Reading a minibinder's interface with ribosomal protein bS16

The target is the bacterial small ribosomal subunit protein bS16: MVKIRLKRVGKKFNVIYKIVVADSRAPRDGRFIEEVGNYNPHSKSLNLKKEAIISWLNQGVKPSDTVKRLLTREKVWEEFTSLKNNKN

The starting design is a 93-residue minibinder: DEYYYEIQQYLFYLFKKFVKEIYEEYGEPIEVEDDEDYFDLFLFFAIEYHDELEENEELYNVVDDIQEQMIEDDDAFEEYIEILKQLVEEAQQ

The site is rich in positive charge. The target presents Lys3, Arg5 and Arg8 on strands, Lys12 and Arg28 on loops, and Arg69 and Arg73 on a helix, alongside the less polar Leu6, Tyr17, Tyr39 and Leu70. The binder meets this surface with four helices and the loop after the first. All structures and outcomes here come from computation, and none has been measured.

1. D40E lengthens an acid on binder helix 2 that lies against the target's Arg5 and hydrogen-bonds to Ser64 and the Leu6 backbone. The edit is predicted to be harmless, with no clear gain, and is not kept. Glutamate preserves those bonds and forms a salt bridge with Arg5, but binder Asp34 loses its bridge to target Lys3, perhaps cancelling the benefit.

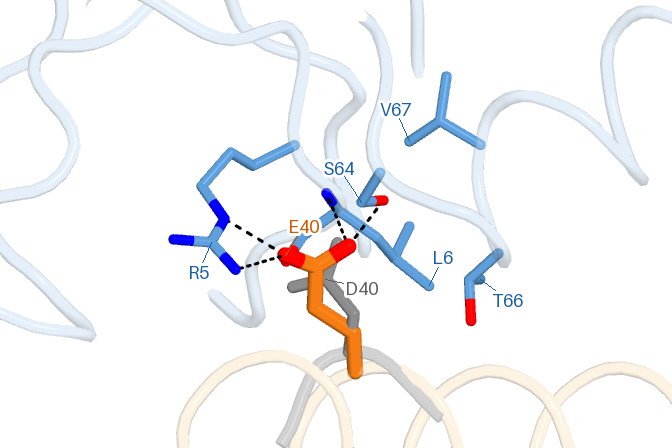
D40E beside target Arg5, Leu6 and Ser64, with the old side chain gray, the new one orange and target residues blue. Here and below, any dashes link polar atoms that lie close in one sampled model; the text counts only contacts that most of the models share.

2. D74E makes the same substitution on helix 4, where binder Asp74 forms a salt bridge with target Arg28. The predicted effect is neutral, so aspartate stays. Glutamate makes the same bridge, which suggests that the flexible arginine accommodates either length.

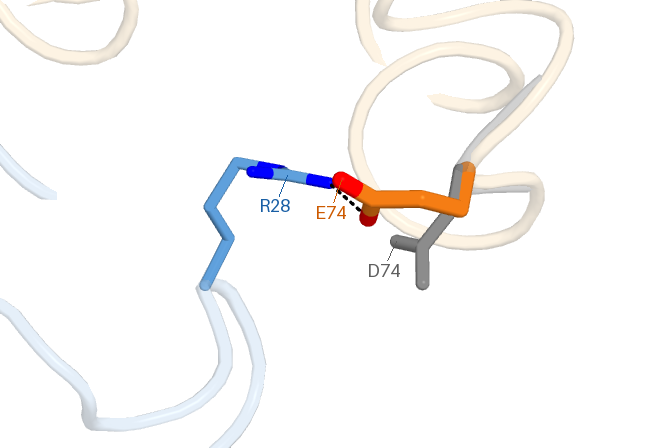
D74E and target Arg28.

3. I47M replaces a branched side chain on helix 2 that rests against the target's Tyr17 and Tyr39. It comes out ahead in the prediction and becomes the best design so far. Methionine keeps both tyrosines and also reaches target Leu6 and Leu70. Its longer, more flexible chain probably fills this hydrophobic patch more completely.

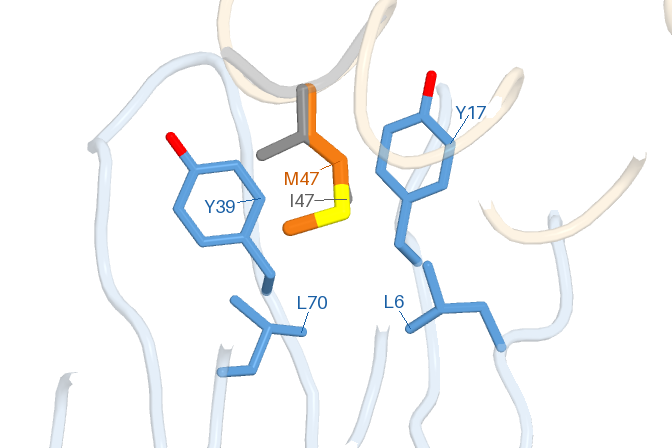
I47M among target Leu6, Tyr17, Tyr39 and Leu70.

4. N61D puts a charge on helix 3, where binder Asn61 hydrogen-bonds to target Lys12. The prediction hardly moves, and asparagine remains. The hydrogen bond becomes a salt bridge, but a lysine on a loop may be too well solvated for that to add much.

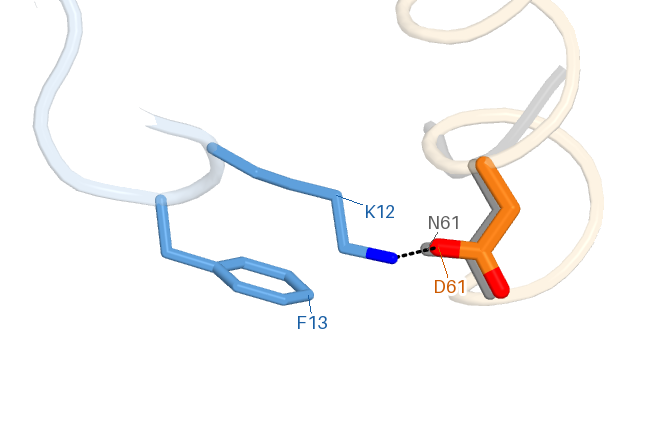
D61 from the N61D edit near target Lys12 and Phe13.

5. L43Y introduces a ring on helix 2, where binder Leu43 touches the target's Leu6 and Tyr17. It is predicted to be harmless but no improvement, and is set aside. Tyrosine holds both contacts and extends to target Arg8, so there seems to be room here, with little reward for filling it.

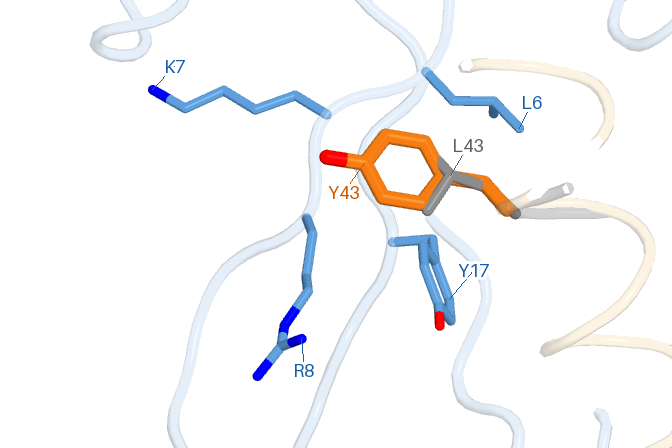
L43Y with target Leu6, Lys7, Arg8 and Tyr17.

6. Q67Y changes a helix 3 glutamine that lies along target Arg8 and hydrogen-bonds to it. The predicted effect is positive, and Tyr67 joins Met47 in the best design so far. The hydrogen bond goes, but the ring sits against Arg8, plausibly offering a broad face for the arginine's flat, charged end. Farther away, binder Glu25 and Tyr26 engage target Arg73 and binder Asp37 meets target Ser64, so the gain may not be wholly local.

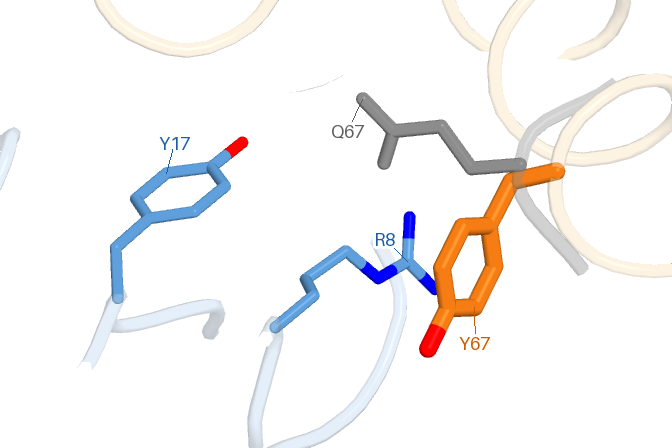
Q67Y beside target Arg8 and Tyr17.

7. F77Y adds a hydroxyl to a helix 4 ring that leans on target Arg28. The design comes out level in the prediction, and phenylalanine stays. Tyrosine touches the same arginine, while binder Glu36 loses its hold on it. The hydroxyl finds no evident partner on the target.

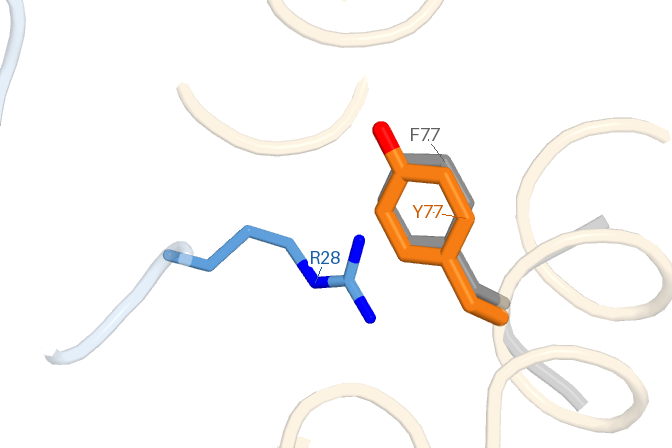
F77Y and target Arg28.

8. I30V trims a residue in the binder's first loop that only grazes the target's Asp65 and Arg69. It is predicted to make no real difference and is not carried forward. Valine is just as peripheral, so the missing methyl group probably did little at the interface.

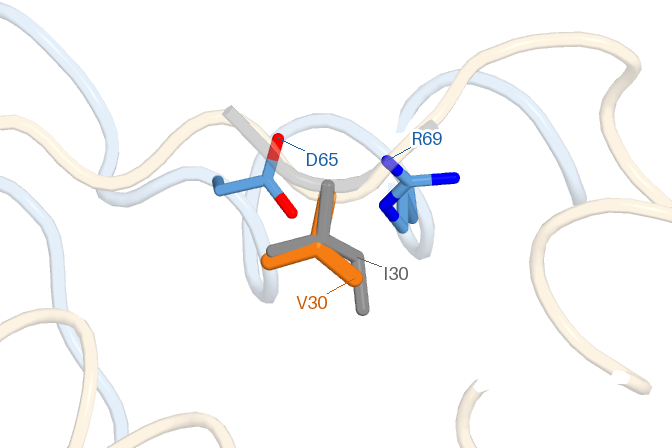
I30V near target Asp65 and Arg69.

9. F44L removes a helix 2 ring that nestles against Thr66, Arg69 and Leu70 on the target's helix. The edit is predicted to be very harmful, and Phe44 is retained. Leucine reaches only Thr66, and binder Glu25 and Tyr26 let go of target Arg73. Hydrophobicity alone is apparently not enough: the ring's size and shape seem to secure this side of the interface.

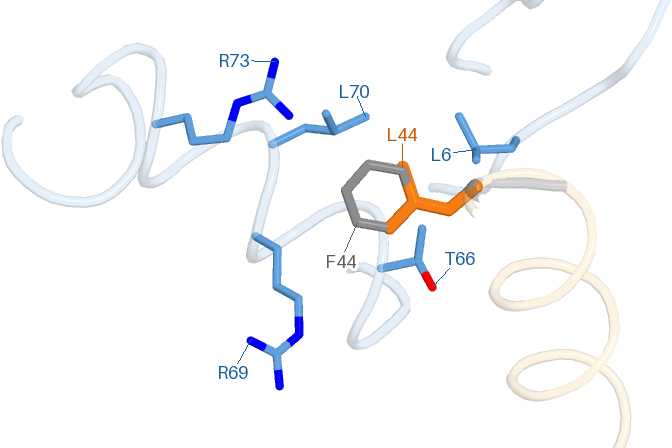
F44L amid target Leu6, Thr66, Arg69, Leu70 and Arg73.

10. E68Y exchanges a helix 3 acid, salt-bridged to target Arg8, for a ring. The predicted effect is negligible, and glutamate stays. Tyrosine merely brushes the target's Arg8 and Gly10. The lost bridge may be dispensable because binder Asp64 also supplies Arg8 with a negative charge.

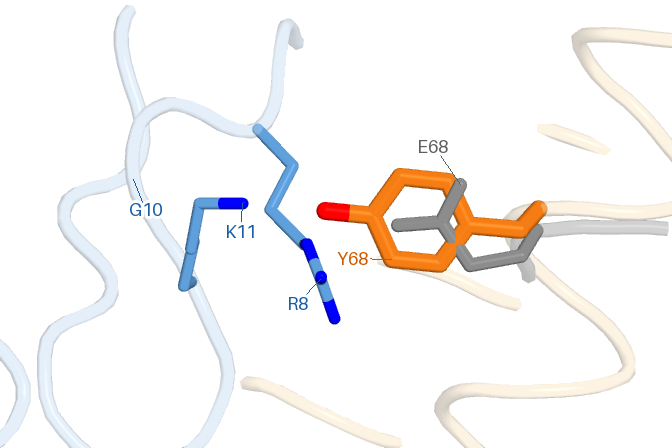
E68Y near target Arg8, Gly10 and Lys11.

11. Y60H shrinks a helix 3 ring that touches the target's Lys12 and Phe13 and hydrogen-bonds to the Phe13 backbone. This one comes out behind in the prediction and is dropped. Histidine touches both residues but misses the hydrogen bond, probably for lack of tyrosine's reach. Binder helix 1 also loses contacts with the target's helix, which may contribute.

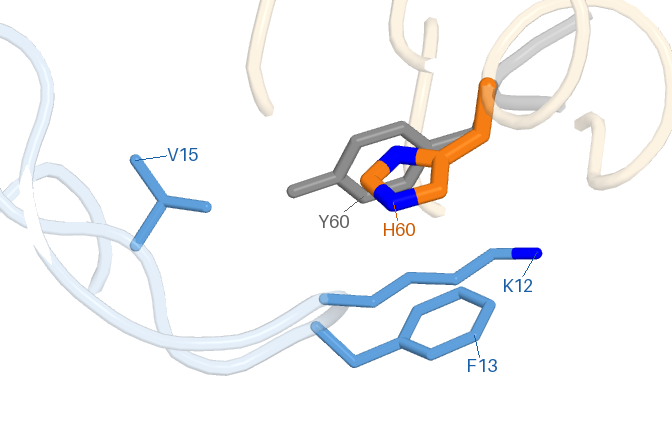
Y60H beside target Lys12, Phe13 and Val15.

12. E36L takes the charge off a helix 2 residue that lies against target Arg28 and forms a salt bridge with it. The edit is predicted to be harmless, though without enough benefit to be kept. Leucine contacts the target's Arg5, Ser24 and Arg28, and binder Asp40 gains a bridge to Arg5. Together these may make up for the lost charge pair.

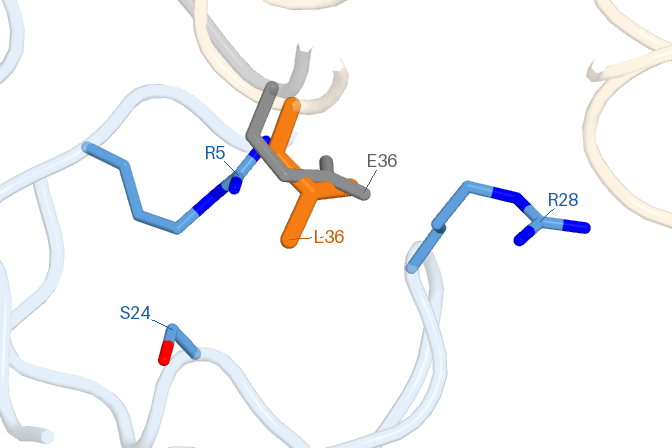
E36L with target Arg5, Ser24 and Arg28.

13. I71L shifts the branch point of a helix 3 side chain that touches the target's Arg28 and Asp29. The prediction is essentially unchanged, so isoleucine remains. Leucine meets the same residues, suggesting that this spot is not particular about shape.

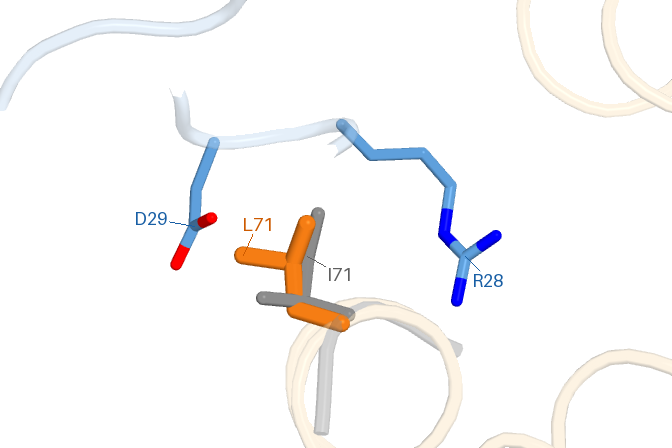
I71L next to target Arg28 and Asp29.

14. Y26D puts an acid on helix 1, where binder Tyr26 rests against the target's Arg69 and Thr72 and hydrogen-bonds to Arg73 and the Arg69 backbone. The predicted effect is neutral, and the edit is not adopted. Aspartate gives up those contacts, and neighbouring binder residues lose some too, but it forms a salt bridge with Arg69. That pairing may be what compensates.

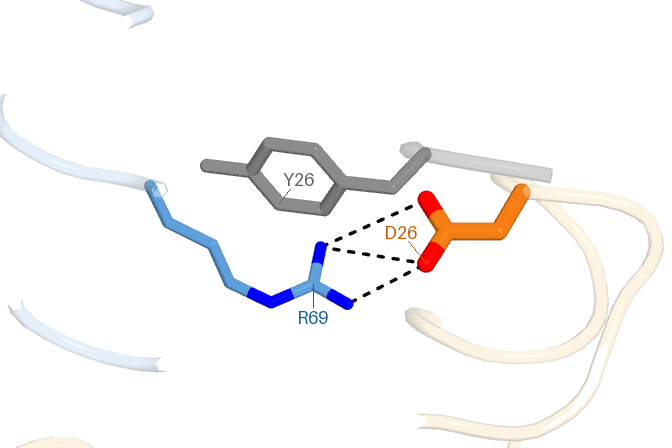
Y26D and target Arg69, with the old binder laid onto the new pose.

15. Y67E swaps the helix 3 ring lying against target Arg8 for an acid. The predicted effect is negative, so Tyr67 stays. Glutamate does form a salt bridge with Arg8, but binder Glu68 loses its own, and some helix 1 contacts disappear. With binder Asp64 and Glu68 already close by, another acid probably competes for the arginine, whereas a ring complements them.

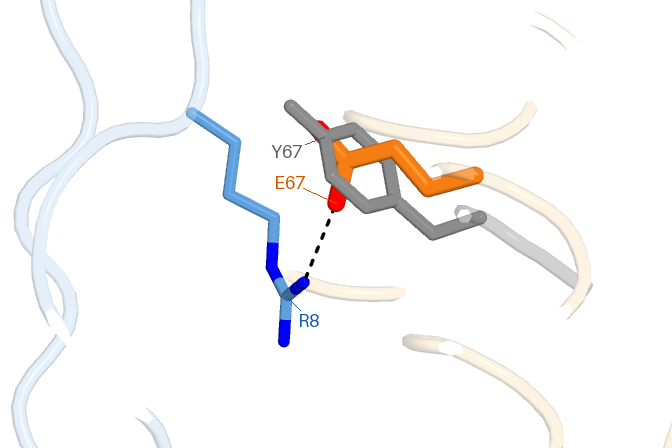
Y67E and target Arg8.

16. D37M replaces a helix 2 acid that pairs with target Lys3 and touches target Ser64. It is predicted to be harmful and is discarded. Methionine loses both contacts and only skims target Asp65. This polar spot seems to offer a hydrophobic chain nothing in return for the charge.

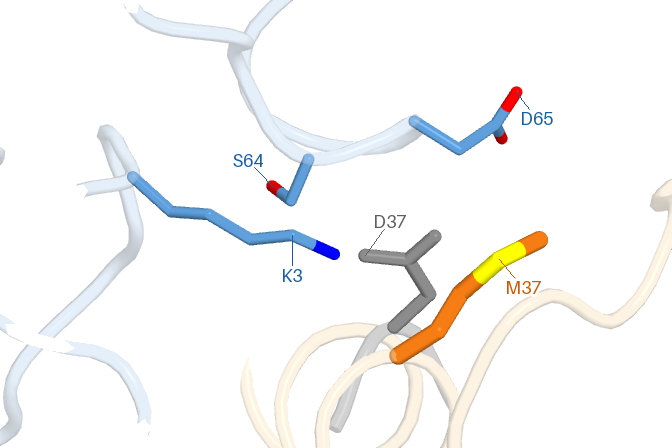
D37M near target Lys3, Ser64 and Asp65.

17. D64S alters a helix 3 aspartate that bridges to target Arg8 and touches target Lys12. The design comes out behind in the prediction, and Asp64 is kept. Serine hydrogen-bonds to Arg8 but leaves Lys12, and the bridge from binder Glu68 also goes. Arg8 thus loses its charged partners, which a neutral hydroxyl probably cannot replace.

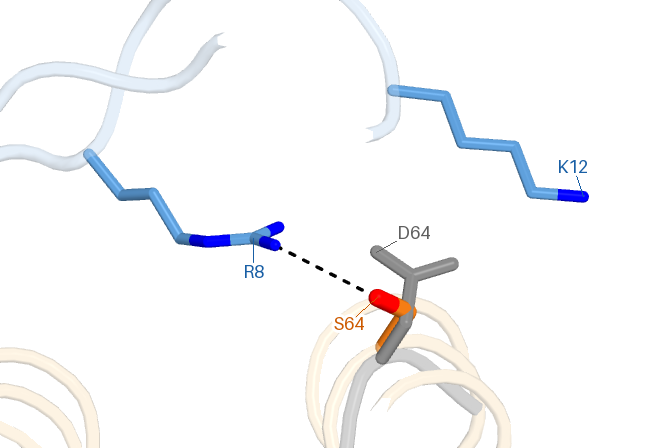
D64S with target Arg8 and Lys12.

18. F44D places a small acid where the binder's ring meets the target's Thr66, Arg69 and Leu70. The predicted effect is strongly negative, and Phe44 stays. Aspartate touches and hydrogen-bonds to Thr66, but loses Arg69 and Leu70, and the binder shifts on the target. As with leucine, the likely cause is the missing ring, here perhaps compounded by a charge near a hydrophobic patch.

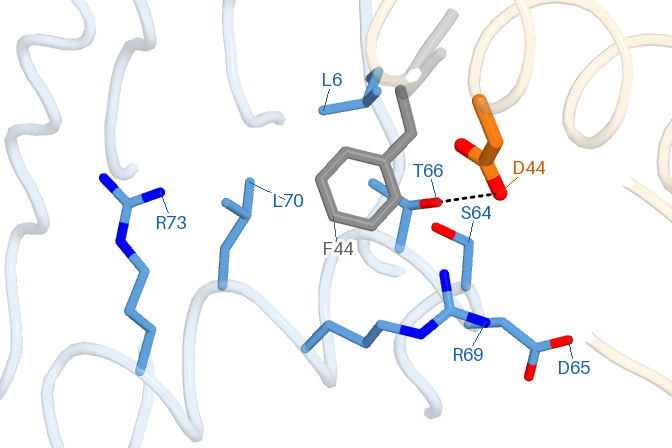
F44D among target Leu6, Thr66, Arg69, Leu70 and Arg73.

19. Y26F removes the hydroxyl from binder Tyr26, which touches the target's Arg69 and Thr72 and hydrogen-bonds to Arg73 and the Arg69 backbone. The edit is predicted to be helpful and is carried forward. Phenylalanine makes neither hydrogen bond, but lies against Arg69, Thr72 and Arg73. The plain ring may settle better between the arginines, although the tolerance of aspartate shows that a ring is not essential.

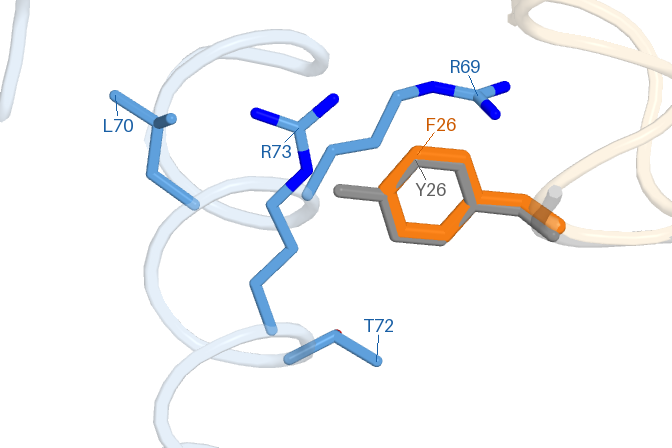
Y26F beside target Arg69, Leu70, Thr72 and Arg73.

The best design overall combines I47M, Q67Y and Y26F. It comes out far ahead of the start in the prediction, with a confidently modelled interface: DEYYYEIQQYLFYLFKKFVKEIYEEFGEPIEVEDDEDYFDLFLFFAMEYHDELEENEELYNVVDDIYEQMIEDDDAFEEYIEILKQLVEEAQQ

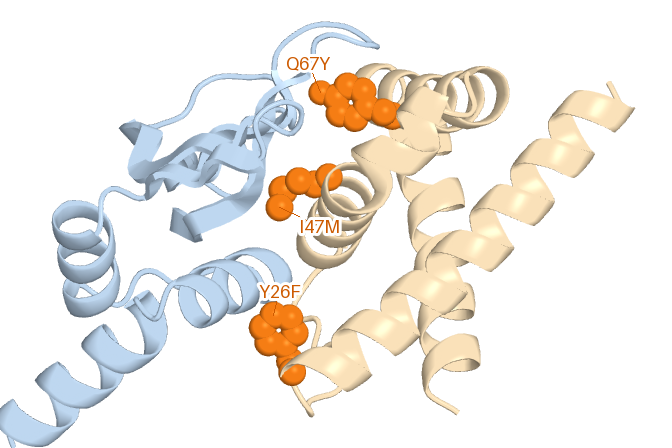
The final complex, with the target pale blue, the binder pale orange and side chains that differ from the start as orange spheres.

For this target, the predictions favor a hydrophobic centre on binder helix 2. Phe44 is the most sensitive position tested and wants its ring against the target's Thr66, Arg69 and Leu70. Beside it, Met47 supplies a long, flexible chain for target Tyr17, Tyr39 and Leu70. Around that centre, the predictions favor aromatic side chains: binder Phe26 against target Arg69 and Arg73, binder Tyr67 against target Arg8, and binder Tyr60 reaching the backbone of target Phe13.

Acids are favored in particular places, with binder Asp37 facing target Lys3 and binder Asp64 facing target Arg8. Binder positions 30, 36, 40, 43, 61, 68, 71, 74 and 77 tolerate the substitutions tried without clear gain. The predictions argue against smaller side chains at 44 or 60, removing the charge at 37 or 64, and crowding Arg8 with another acid at 67. Although the site is strongly positive, every predicted improvement comes from an uncharged side chain fitted to its surface.